# Reading a nanobody interface on a Flammeovirga DUF4625 protein

The target is a DUF4625 domain-containing protein from Flammeovirga, possibly just one domain of it. The binder is a 120-residue nanobody.

Target sequence: MKKHLLKNYLFLIIVLFGSVGCQDNDEFQKELVQIYEIETDHIIEEDTTEYLGLNASFSYIDFAYLRVDIKPTDEATQHWNSTFIYDDLTEYEFHGQYSIPKDASGEYEIILYLSDKNGYQTQLSQTFRLEEH

Starting nanobody: DVQLVESGGGLVQAGGSLGLSCAASGTISKIFIMGWYRQAPGKQREMVATSFSNGVTFYADSAKGRFTISRDNAKNTVYLQMNSLKPEDTAVYYCNYVQGSQTTPVDEYWGQGTQVTVSS

Structure prediction before any mutation:
């Protein structure tokens, strides 16, 4: 069984725009590619299965992909580092659900990267806490 | 499990061209990204070009206008056409596949690399 190399993340292309005239149009188009809110919820089912619920809202011109990273902070007890990719969203509201590793507790970060086919990208992150049980 | 088989590397004169290919076999699910990276001696691995399943492509600045990524989804194969090669393009080139589903974390796979040497 071969090991998977999990250290490399997908490159995100950041488009830098220049002069004032072009900058005005580019900044208007950048404002159309946004992540407005992130809400997380800790869901525990009857059989002690645990999920992280994610609700987010976006805007975009021509959707390319959404990347969701979950990673530990210094206060996490377990290494939980996962990446999810969505390339087929058609709505501006997103709902995700992610299995929480057993015995994970402490503080984690969820990071959303929204990319548009015109090269505009934005990101937004939130920390969340998992209680020990 | 997924195996990646690279081909097309070699020695070429500056100004010349090479085509690289990389085919995936094994347990194939949805391949979100097929990409090419390179690593010169003493340098970090860098992205050259990537192709997403929805047709989006990205190129490093050093590759724009000279390199073209394409993919054949039926064969699970990605290609890199490299034109106007320069000695600075000398590196080991690696293919990269990212696959998974929307309900599981993605898995990342790498080829063994193919040497590209551009003589001056």
């Amino acid at each position: 069984m071969k090991k998977h190399l999990l250290k490399n993340y997908l490159f995100l292309i950041i488009v830098l725009f220049g002069s004032v005239g072009c900058q005005d149009n580019d900044e208007f188009q950048k404002e159309l590619v946004q992540i407005y809110e992130i809400e997380t919820d800790h869901i525990i089912e009857e059989d002690t299965t645990e999920y992280l619920g994610l609700n987010a809202s976006f805007s975009y011109i021509d959707f390319a992909y959404l990347r969701v990273d979950i990673k530990p902070t210094d206060e996490a007890t377990q290494h939980w580092n996962s990446t999810f990719i969505y390339d087929d969203l058609t709505e501006y509201e997103f709902h995700g659900q992610y299995s929480i590793p057993k015995d994970a507790s402490g503080e984690y970060e969820i990071i959303l990267y929204l990319s548009d086919k015109n090269g505009y990208q934005t990101q937004l992150s939130q920390t969340f806490r998992l209680e020990e049980h | 499990d997924v195996q990646l088989v690279e081909s097309g590397g070699g020695l070429v004169q500056a100004g010349g061209s090479l085509g690289l290919s990389c085919a995936a076999s094994g347990t194939i699910s949805k391949i979100f990204i097929m990409g090419w990276y390179r690593q010169a001696p003493g340098k970090q691995r860098e992205m050259v070009a990537t192709s997403f399943s929805n047709g989006v492509t990205f190129y490093a600045d050093s590759a724009k206008g000279r390199f073209t990524i394409s993919r054949d989804n039926a064969k699970n194969t990605v290609y890199l056409q490299m034109n106007s090669l320069k000695p600075e393009d000398t590196a080991v080139y690696y293919c990269n596949y990212v696959q998974g589903s929307q309900t599981t974390p993605v898995d990342e796979y790498w080829g063994q690399g193919t040497q590209v040497t551009v003589s001056s």

The site centres on the target's strand from Ser82 to Tyr86, the loop residues Asp87 and Asp88, and the neighbouring Ala64 and Tyr65. Numbering runs sequentially along each chain, without an antibody scheme. All structures and binding effects here are model predictions, not experimental findings.

Each candidate mutates the nanobody and is compared with the best design so far.

## 1. Phe32Val, Phe58Trp and Asp107Arg

In CDR1, Phe32 rests against the target's Ile85 and Asp87. Phe58 in CDR2 lies on the target's Tyr65, while Asp107 in CDR3 has no stable partner.

The modelled interface deteriorates. In a shifted pose, Val32 keeps only Ile85, Trp58 adds the target's Gln121, and Arg107 stays unengaged. Lost bulk at 32 could matter, but the three effects cannot be separated.

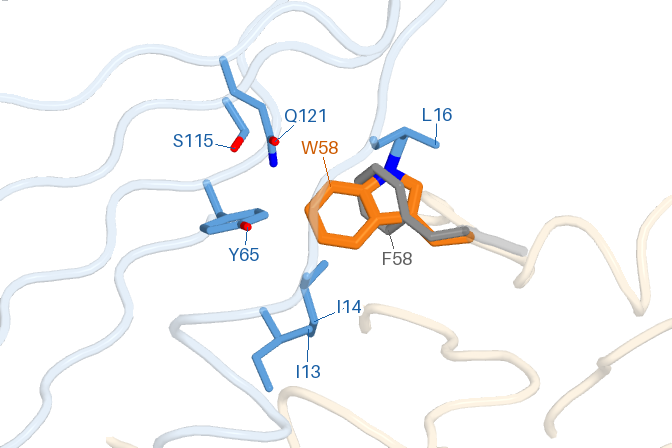
Phe58Trp near the target's Tyr65, Ser115 and Gln121, with the old side chain gray, the new one orange and target residues blue. Here and below, any dashes link polar atoms that lie close in one sampled model; a bond that most other predictions lack is treated as absent in the text.

## 2. Phe32Tyr and Glu108Ile

Phe32, on the target's Ile85 and Asp87, gains a hydroxyl. Glu108 in CDR3 only grazes the target's Leu5 and Asn8.

Here the modelled interface deteriorates, and the nanobody cannot be placed reliably. That leaves no trustworthy contacts to explain the result.

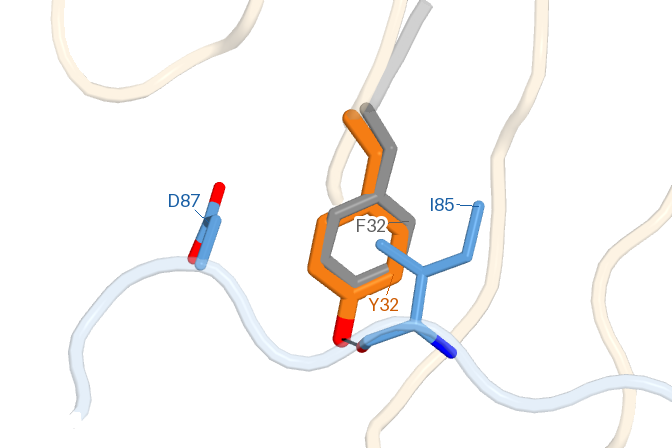
Phe32Tyr beside the target's Ile85 and Asp87.

## 3. Gln102Lys

Gln102 in CDR3 leans on the target's Tyr86 and hydrogen-bonds to Asp88.

The modelled interface is essentially unchanged, so the starting design stays. The pose moves, and Lys102 forms a salt bridge with Asp88 while keeping Tyr86 and adding a backbone hydrogen bond to it. The charge pair may only just repay the cost of shedding water.

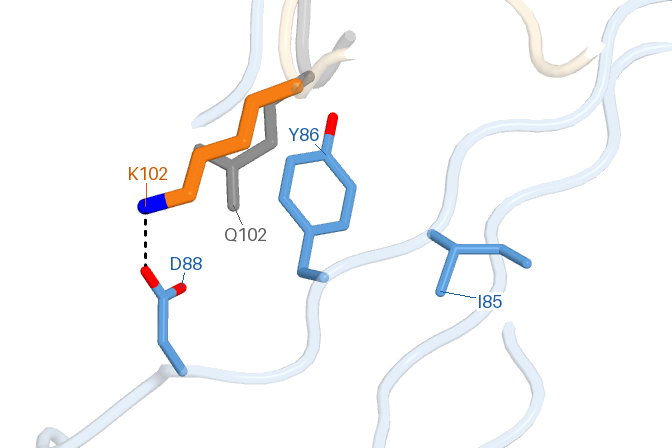
Gln102Lys with the target's Ile85, Tyr86 and Asp88.

## 4. Ile33Val, Phe52Trp and Asp107Glu

Ile33 in CDR1 brushes the target's Ile85, Phe52 in CDR2 sits against Tyr65, and Asp107 has no lasting contact.

This combination improves the modelled interface and becomes the best design so far. Trp52 stays on Tyr65, while neither Val33 nor Glu107 engages the target. The broader indole ring is a plausible cause, though it is not tested alone.

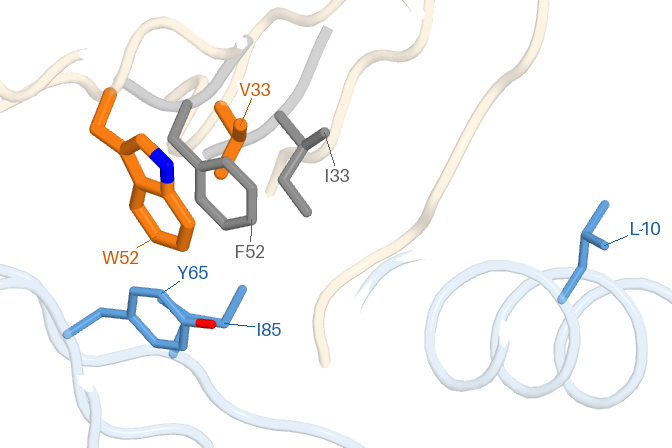
Phe52Trp and Ile33Val near the target's Tyr65 and Ile85.

## 5. Phe32Ile

A branched aliphatic side chain replaces the ring that touches the target's Ile85 and Asp87.

The modelled interface holds about level, and Phe32 is retained. Ile32 reaches only Ile85, but the pose adjusts and the nanobody's Asn54 settles against Asp87. A sizeable hydrophobic residue may be enough here.

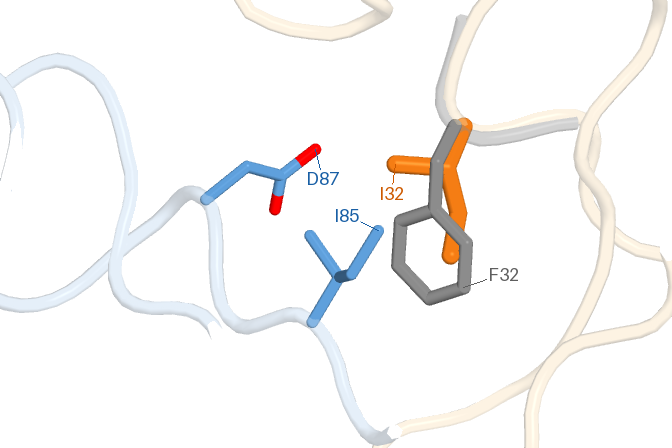
Phe32Ile next to the target's Ile85 and Asp87.

## 6. Asn54Leu and Thr103Gln

Asn54 in CDR2 hydrogen-bonds to the target's Ala64 backbone and to Asp87. Thr103 in CDR3 skims Phe84.

With this pair the modelled interface improves, and both mutations carry forward. Leu54 nestles among the target's Phe63, Ala64, Asp87 and Lys117, while Gln103 remains peripheral. As the pose shifts, the nanobody's Phe58 gains Gly119 and Gln121, and its Gln102 bonds to Asp87. Nonpolar packing at 54 probably outweighs the lost hydrogen bonds, although Gln103 may contribute.

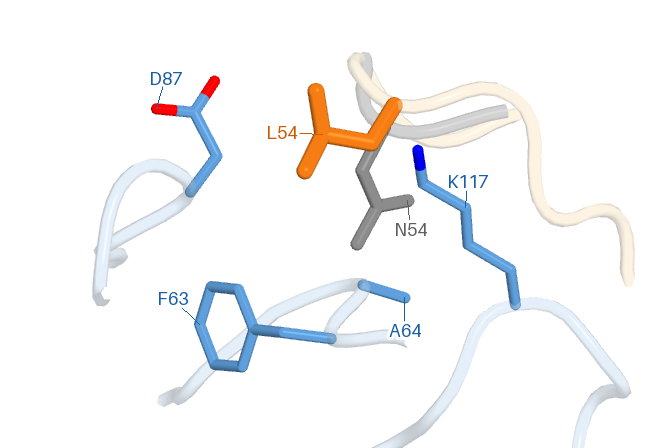
Asn54Leu among the target's Phe63, Ala64, Asp87 and Lys117, with the old binder laid onto the new pose.

## 7. Phe32Lys

This mutation puts a positive charge where Phe32 meets the target's Ile85 and Asp87.

The modelled interface deteriorates sharply, even though Lys32 touches Ile85 and forms a salt bridge with Asp87. A thin, charged chain probably covers Ile85 poorly, and the nanobody's Lys30 already pairs with that aspartate in the starting design.

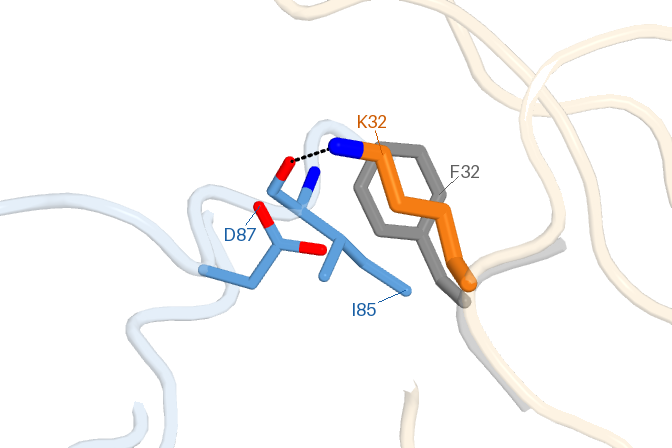
Phe32Lys alongside the target's Ile85 and Asp87.

## 8. Leu54Ile and Phe58Tyr

Leu54 contacts the target's Phe63, Ala64, Asp87 and Lys117. Phe58 spans Tyr65, Gly119 and Gln121.

Together these mutations make the modelled interface deteriorate. The pose changes, Ile54 misses Phe63, and the nanobody's Val56 leaves Ala64. Tyr58 exchanges its packing for hydrogen bonds to the target's Ser115 and Gln121, which apparently do not make up for the losses across CDR2.

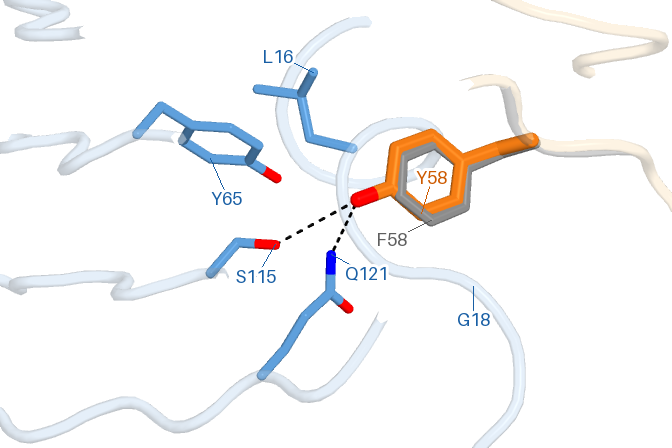
Phe58Tyr near the target's Tyr65, Ser115 and Gln121, with the old binder laid onto the new pose.

## 9. Gln99Met and Gln102Ser

In CDR3, Gln99 has no stable partner. Gln102 lies against the target's Tyr86 and hydrogen-bonds to Asp87 and Asp88.

The modelled interface improves, making this the best design so far. Ser102 keeps Tyr86 but loses both hydrogen bonds, and Met99 stays off the target. The contacts do not explain the gain.

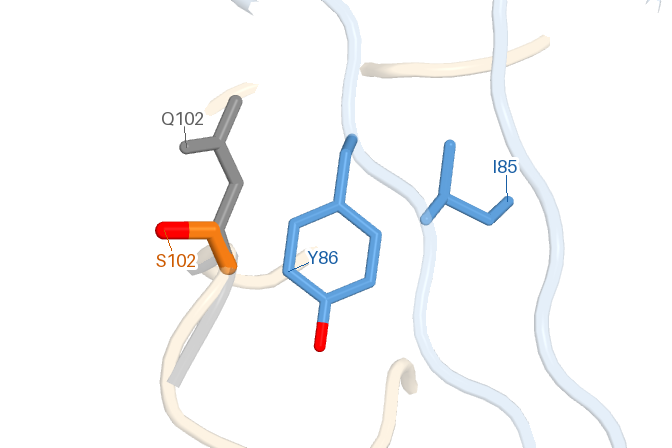
Gln102Ser by the target's Ile85 and Tyr86, with the old binder laid onto the new pose.

## 10. Val98Tyr and Thr104Leu

Both CDR3 residues make glancing contacts, Val98 with the target's Ile85 and Thr104 with Thr83 and Phe84.

No appreciable change appears in the modelled interface, and neither mutation is kept. Tyr98 now presses on Ile85, while Leu104 stays marginal. Ile85 may already be well covered by other nanobody residues.

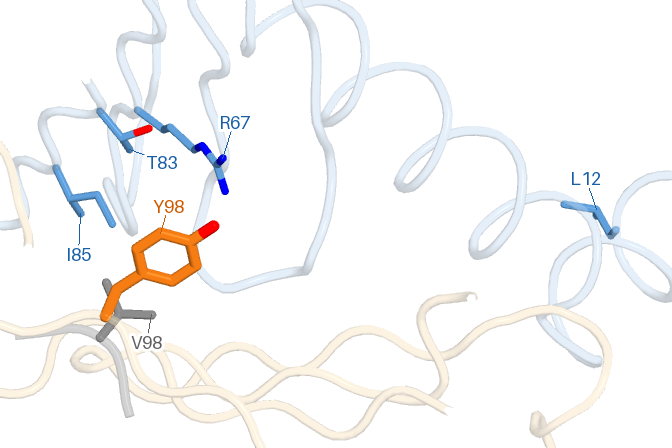
Val98Tyr near the target's Arg67, Thr83 and Ile85.

## 11. Trp52Asn and Ser53Trp

Trp52 by now covers the target's Tyr65 and Ile85, and Ser53 hydrogen-bonds to Asp87. The mutations move the tryptophan one position along.

The result is a large deterioration of the modelled interface. Asn52 hardly reaches Tyr65. Trp53 contacts Tyr65, Ile85 and Asp87 and keeps the hydrogen bond, but the nanobody's Phe32 loses Asp87 and its Leu54 loses Phe63 and Asp87. Bulk at 53 may crowd out its neighbours, on top of the ring lost at 52.

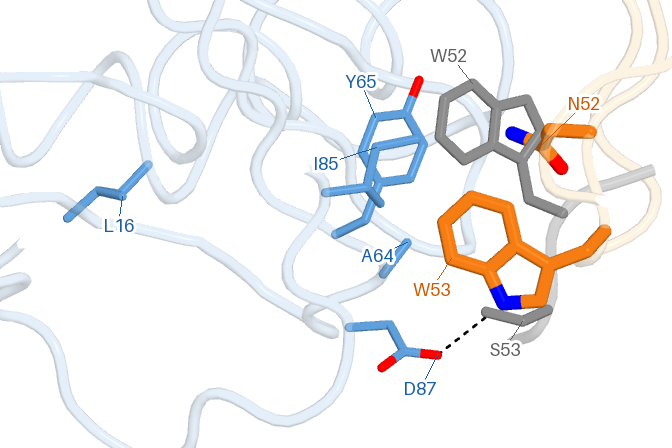
Ser53Trp and Trp52Asn with the target's Ala64, Tyr65, Ile85 and Asp87.

## 12. Leu54His, Val56Ala and Glu108Asp

Leu54 sits among the target's Phe63, Ala64, Asp87 and Lys117, and Val56 rests on Ala64, Tyr65 and Lys117. Glu108 has no persistent contact.

The modelled interface deteriorates markedly. In the altered pose, His54 retains only Ala64 and Lys117, and neither Ala56 nor Asp108 engages the target. Thinning CDR2's hydrophobic cluster is the likely cause, though the blame cannot be divided.

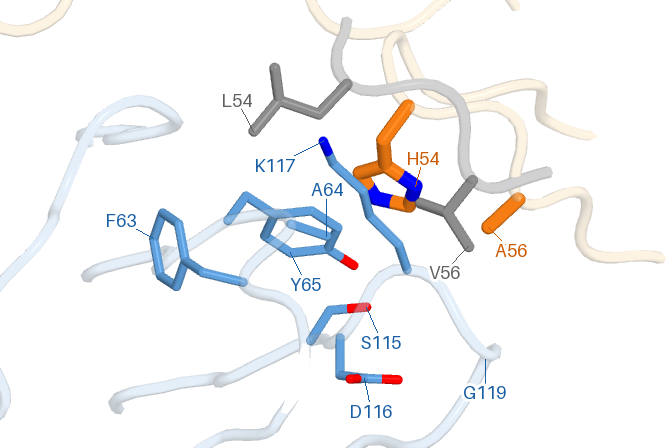
Leu54His and Val56Ala near the target's Phe63, Ala64, Tyr65 and Lys117.

## 13. Val56Ile

One carbon is added to Val56, which touches the target's Ala64, Tyr65 and Lys117.

That is enough for the modelled interface to deteriorate. Ile56 keeps only Lys117, and the nanobody's Phe58 loses Gly119. The space seems closely matched to valine, so a longer side chain may push the loop away.

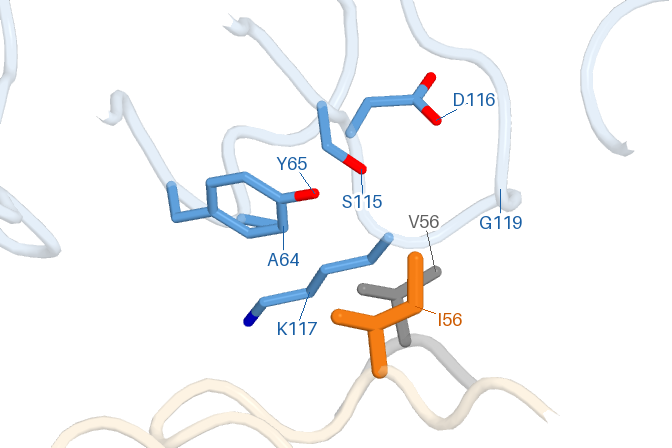
Val56Ile beside the target's Ala64, Tyr65, Lys117 and Gly119.

## 14. Trp52Phe, Ser102Arg and Glu108Gln

Trp52 lies on the target's Tyr65 and Ile85, Ser102 touches Tyr86, and Glu108 is unengaged.

This candidate's modelled interface deteriorates greatly. Arg102 packs against Tyr86 and Asp88 and forms a salt bridge with the latter, while Gln108 finds no partner. The pose shifts and CDR2 loosens: Phe52 misses Ile85, Val56 leaves Tyr65, and Phe58 loses Gly119 and Gln121. This fits a role for tryptophan at 52, though arginine could also drive the shift.

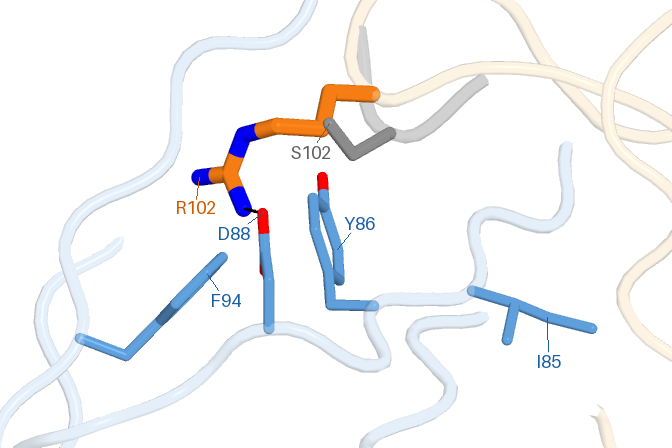
Ser102Arg with the target's Tyr86, Asp88 and Phe94.

## 15. Ser102Tyr

Ser102, whose only contact is the target's Tyr86, becomes a large aromatic residue.

The modelled interface improves, and the mutation is carried forward. With a change of pose, Tyr102 lies against Tyr86 and Asp88 and hydrogen-bonds to Asp87. Tyrosine probably suits this mixed surface because it offers both a ring for packing and an uncharged hydrogen-bond donor.

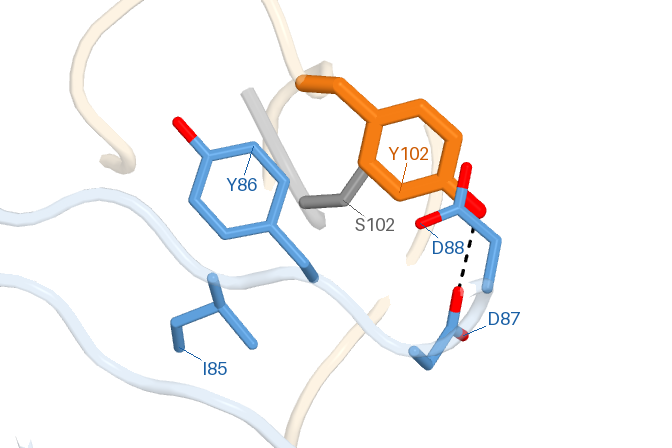
Ser102Tyr against the target's Tyr86, Asp87 and Asp88.

## 16. Val106Pro

Val106 in CDR3 makes a backbone-to-backbone hydrogen bond with the target's Thr83 and packs against Thr83 and Ile85.

A steep deterioration of the modelled interface follows. The pose moves, Pro106 has no stable contact, and the nanobody's Pro105 loses the target's Ser82. Proline lacks an amide hydrogen and restricts the backbone, so it likely breaks the pairing with the target's strand.

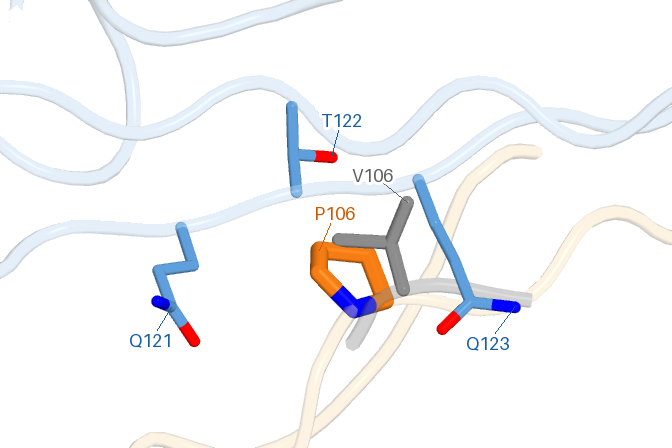
Val106Pro with the target's Gln121, Thr122 and Gln123, and the old binder laid onto the new pose.

## What the predictions favor

The best design overall is candidate 15, carrying Ile33Val, Phe52Trp, Asn54Leu, Gln99Met, Gln102Tyr, Thr103Gln and Asp107Glu. Its modelled interface is confidently predicted and greatly improved over the start.

Final nanobody: DVQLVESGGGLVQAGGSLGLSCAASGTISKIFVMGWYRQAPGKQREMVATSWSLGVTFYADSAKGRFTISRDNAKNTVYLQMNSLKPEDTAVYYCNYVMGSYQTPVEEYWGQGTQVTVSS

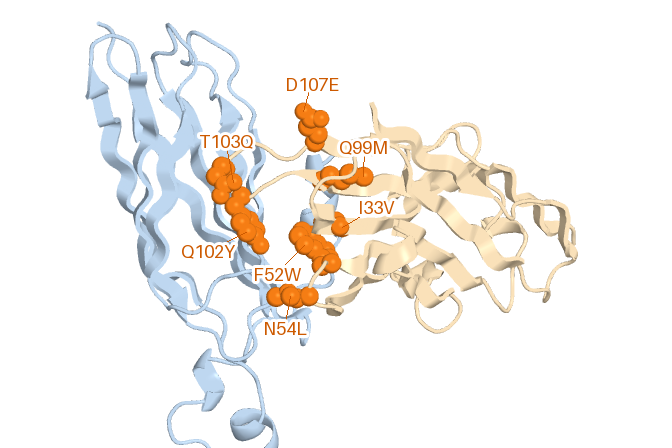
The final complex, with the target pale blue, the binder pale orange and the side chains that differ from the start as orange spheres.

The predictions favor a closely fitted hydrophobic CDR2, with Trp52, Leu54, Val56 and Phe58 covering the target's surface around Phe63, Ala64, Tyr65 and Lys117. Position 32 prefers a sizeable nonpolar residue on the target's Ile85. The target's Asp87 is met by the nanobody's Lys30, which was never varied, and by its small Ser53.

In CDR3, the predictions favor tyrosine at 102 against the target's Tyr86 and its acidic loop, and Pro105 followed by Val106 along the target's strand, with the backbone bond to Thr83 intact.

They argue against proline at 106, lysine at 32 and resizing Val56, and, less directly, against bulk at 53. Extra positive charge is no shortcut either, since no candidate that adds a salt bridge to the target's Asp87 or Asp88 improves the modelled interface.